# A nanobody against FeoC

The target is FeoC, a small bacterial protein associated with ferrous iron transport.

Target sequence: MIISELKEYIQQHQGVSRDELARHFALSEDGVEAMLGIWIRKGKLSQTIELDKRRNIRKIRYHWNEPDQIPLTIIQ

Starting nanobody: QVQLQESGGGLVQAGGSLRLSCAASGQTSRIKYMGWFRQAPGKEREFVALIARSDGTTYYADSVQGRFTISRDNAETTVYLQMNSLKPEDTAVYYCAALLNPFPDSLILNVYWGQGTQVTVSS

The site centres on the target's Ser46–Leu51 strand and the loop that follows it. Residues are numbered sequentially along each chain, without an antibody numbering scheme. All structures and outcomes here are computed predictions, untested by experiment. Each mutant is compared with the baseline, the best design up to that point.

## The CDR3 and CDR2 loops

Problem: What does the replacement N101P do in the binder's CDR3?

Solution: Predicted affinity decreases. Asn101 has no stable contact with the target, yet the mutant cannot be placed with confidence. Proline restricts the backbone, so it may distort the loop.

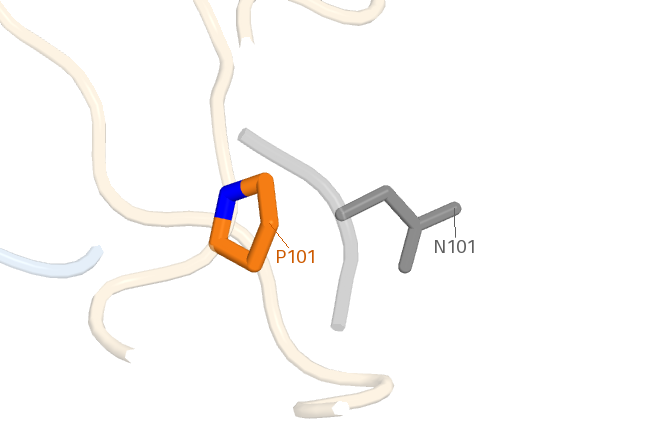
N101P with no target residue nearby; close-ups show old side chains gray, new ones orange and target residues blue. Only one of the repeated predictions is pictured each time, with dashes for its possible hydrogen bonds; only those that persist from model to model count as bonds in the text.

Problem: How does L50V, in CDR2, fare?

Solution: It is inferior by the score. Binder Leu50 only grazes target Arg55, and the valine mutant has no reliable pose. So faint a contact hardly explains the loss.

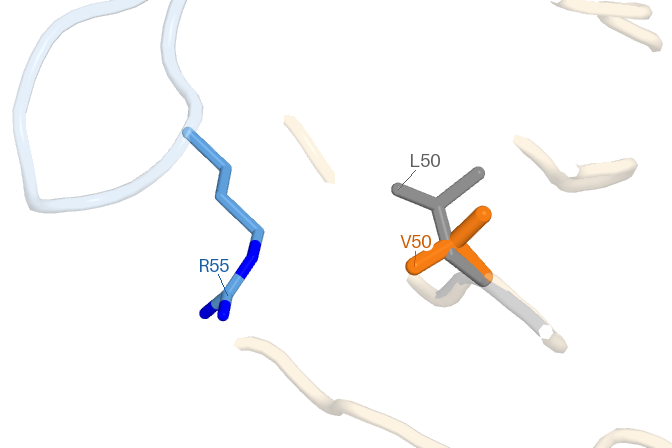
L50V beside target Arg55.

Problem: What follows from N110Q, in CDR3?

Solution: Predicted affinity increases, and this mutant becomes the baseline. Binder Asn110 merely brushes target Gln47 and Thr48, whereas glutamine hydrogen-bonds to target Ser46 and rests against Leu72. Its extra methylene probably supplies the reach.

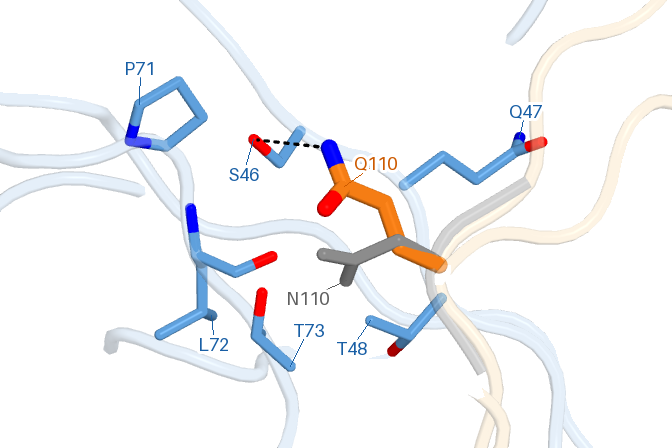
N110Q with target Ser46, Gln47, Thr48 and Leu72.

## Along the target's strand and adjoining loop

Problem: What is the effect of V111Y, in CDR3?

Solution: It is predicted to be strongly deleterious. Binder Val111 pairs its backbone with target Gln47 and packs against Gln47 and Ile49. With tyrosine no dependable pose emerges, perhaps because the ring crowds the paired strands.

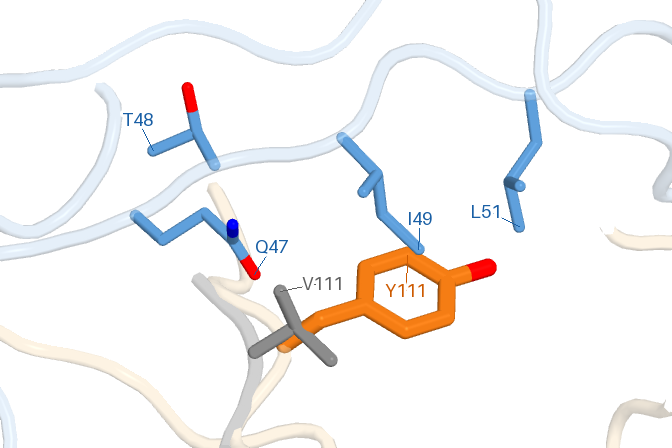
V111Y with target Gln47, Thr48, Ile49 and Leu51.

Problem: And L109P, in the same stretch of CDR3?

Solution: Predicted affinity decreases sharply. Binder Leu109 makes a backbone hydrogen bond with target Ile49 and leans on Leu51; the mutant's placement is uncertain. Proline lacks an amide hydrogen and fits strands poorly, so it probably disrupts the pairing.

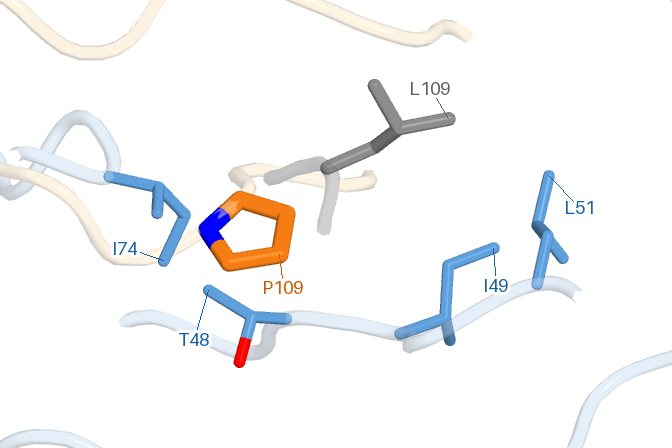
L109P with target Thr48, Ile49, Leu51 and Ile74.

Problem: What does L50V do now that the baseline carries Gln110?

Solution: It is far inferior by the score. Again a marginal contact with target Arg55 gives way to an unreliable pose. Leucine may support the binder's own loops in a way that the shorter valine cannot.

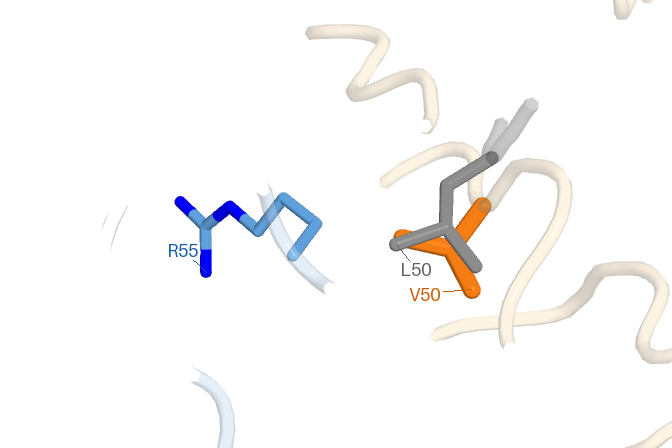
L50V on the Gln110 baseline, beside target Arg55.

Problem: How does V111L, in CDR3, compare?

Solution: Predicted affinity decreases steeply. Leucine is hydrophobic like valine, but no convincing pose replaces the binder's fit against target Gln47 and Ile49. Taken with the tyrosine result, this suggests a need for a compact, beta-branched residue, a shape that favors strands.

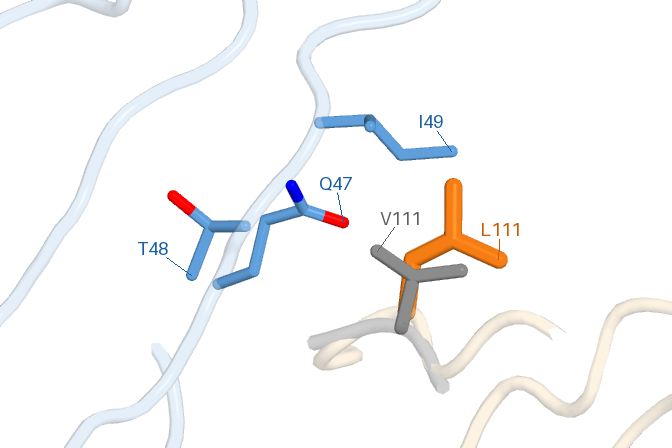
V111L with target Gln47, Thr48 and Ile49.

Problem: What happens with Y59F, in CDR2?

Solution: The replacement is predicted to be highly deleterious. Binder Tyr59 lies against target Arg55, as aromatic rings often do with arginine. Phenylalanine lacks only the hydroxyl, yet yields no trustworthy pose. That group may matter, although no hydrogen bond to the target accounts for it.

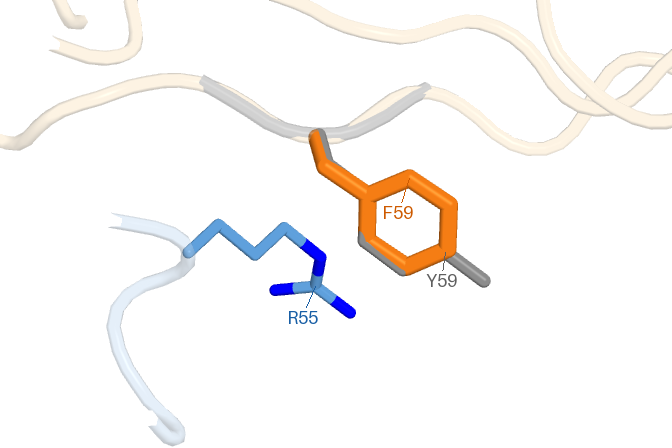
Y59F beside target Arg55.

Problem: What does I108Y do in CDR3?

Solution: The mutant is much inferior by the score. In the baseline, binder Ile108 nestles against target Glu50 and Ile74. The tyrosine mutant has no settled position, possibly because a broad ring fits that space badly.

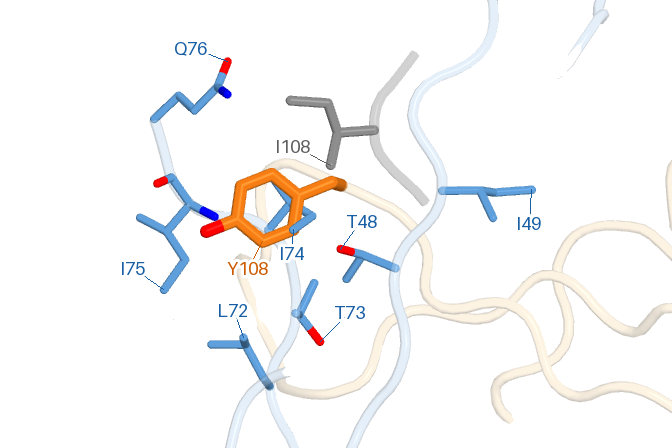
I108Y with target Thr48, Ile49 and Leu72 through Gln76.

Problem: How does Y59Q fare in CDR2?

Solution: Predicted affinity decreases greatly. Glutamine is polar but offers target Arg55 no ring, and the pose becomes doubtful. Since phenylalanine also fares badly, the position seems to need ring and hydroxyl together.

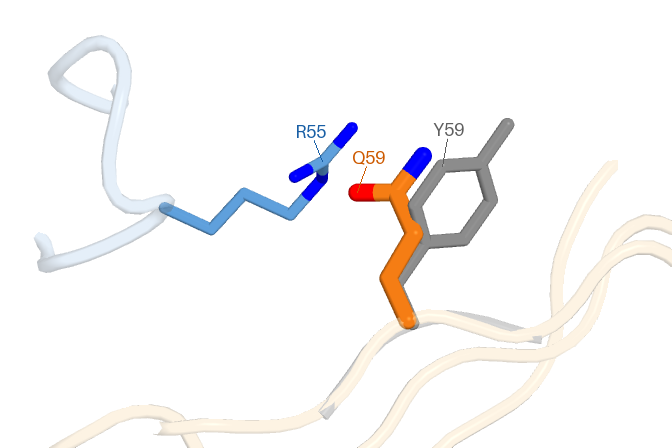
Y59Q beside target Arg55.

Problem: What about I108N, in CDR3?

Solution: It is predicted to be severely deleterious. The binder's packing on target Glu50 and Ile74 gives way to an uncertain pose. Neither a small polar residue nor a large aromatic one substitutes, so isoleucine's shape and hydrophobicity probably both count.

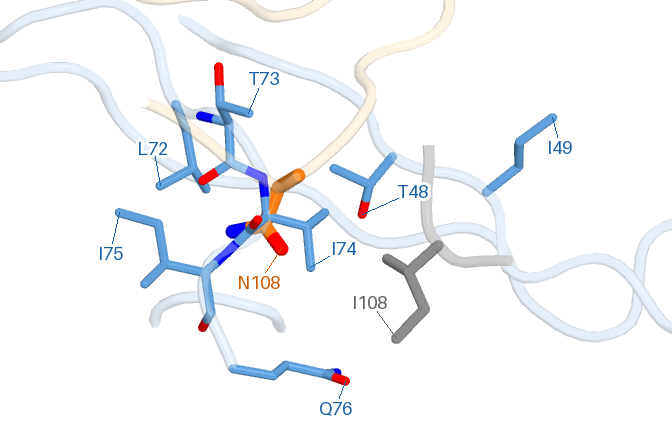
I108N with target Thr48, Ile49 and Leu72 through Gln76.

## The rim of the interface

Problem: What results from P102V, in CDR3?

Solution: It is predicted to be beneficial and joins Gln110 in the baseline. Binder Pro102 has no lasting target contact, but valine packs against target Leu72. Elsewhere, binder Asp62 gains a salt bridge with target Arg54. The hydrophobic contact, a freer backbone or the distant bridge could each contribute.

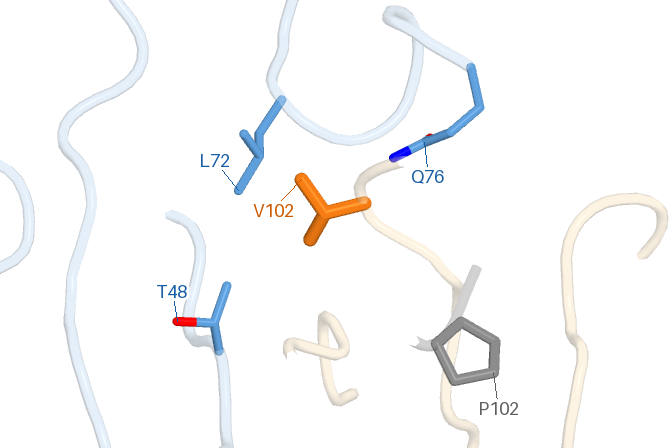
P102V with target Thr48, Leu72 and Gln76.

Problem: How does Y33E, in CDR1, affect the design?

Solution: Predicted affinity is about unchanged, so the baseline stays. Binder Tyr33 makes no consistent contact, while glutamate forms a salt bridge with target Arg55. However, binder Phe47 loses its packing on target Asn56, which may cancel the gain.

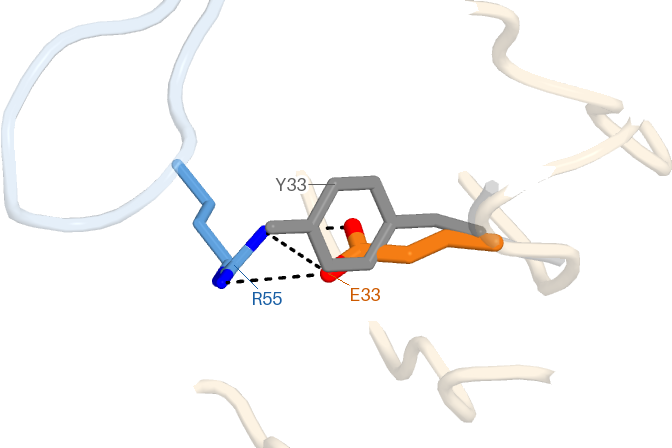
Y33E beside target Arg55.

Problem: What does Y112F do at the end of CDR3?

Solution: It is predicted to be neutral and is not kept. Binder Tyr112 touches target Ile40 in the starting design, but by this stage neither it nor phenylalanine has a persistent contact. The hydroxyl appears dispensable here.

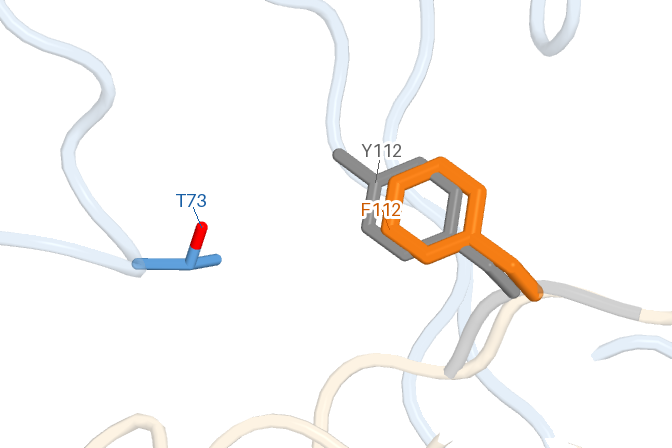
Y112F near target Thr73.

Problem: What follows from F103G, in CDR3?

Solution: The mutant is superior by the score and becomes the baseline. Binder Phe103 just grazes target Gln76, and glycine just grazes Ile75. These contacts do not explain the gain; less bulk or more flexibility may help the loop settle.

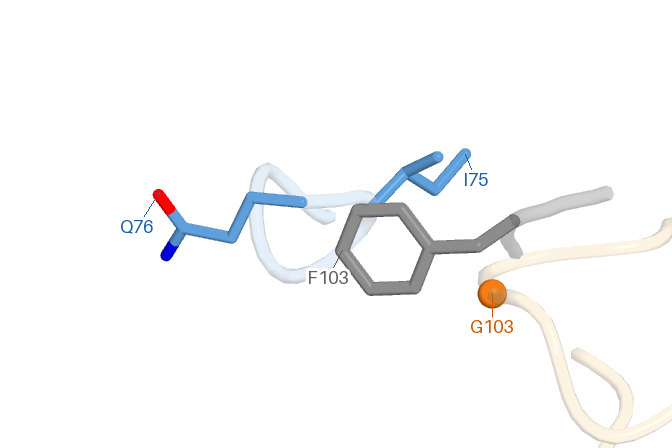
F103G with target Ile75 and Gln76.

Problem: How does K32R, in CDR1, fare?

Solution: It is level with the baseline by the score and is left out. Both side chains are positive and neither steadily touches the target, which fits the lack of change.

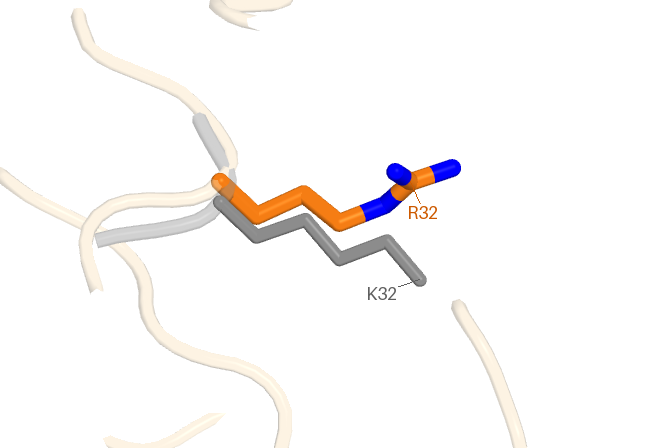
K32R, with no target residue close enough to draw.

## The whole interface

The best design carries N110Q, P102V and F103G. It is far superior to the start by the score, and its interface is predicted with confidence.

Final nanobody: QVQLQESGGGLVQAGGSLRLSCAASGQTSRIKYMGWFRQAPGKEREFVALIARSDGTTYYADSVQGRFTISRDNAETTVYLQMNSLKPEDTAVYYCAALLNVGPDSLILQVYWGQGTQVTVSS

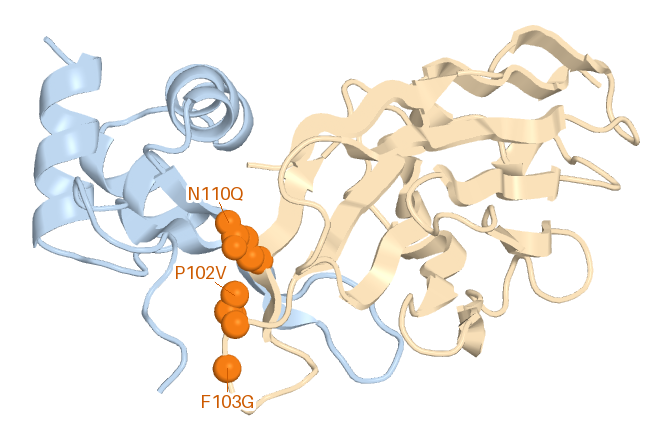
The final complex, target pale blue and binder pale orange, with changed side chains as orange spheres.

The predictions favor a CDR3 that lies along the target's strand, with binder Leu107, Leu109 and Val111 pairing through the backbone with target Leu51, Ile49 and Gln47. Branched hydrophobic side chains suit this stretch, particularly Val111 and also Ile108, which packs on target Glu50.

Binder aromatics flank the pairing: Phe37 against target Leu51 and Ile57, Trp113 against Ile57 and hydrogen-bonded to Gln47, and Phe47 against Arg55 and Asn56. These are never varied, so their importance is inferred from contacts alone. Target Arg55 also meets binder Tyr59, where tyrosine is preferred to both alternatives.

Near the target's tail, the predictions favor binder Val102 and Gln110, both against target Leu72, with glycine at 103. The Ser46 hydrogen bond and Arg54 salt bridge are not among the final model's contacts, so the packing looks more dependable. The changes to avoid in the binder are proline at 101 or 109, valine at 50, larger residues at 111, tyrosine or asparagine at 108, and phenylalanine or glutamine at 59.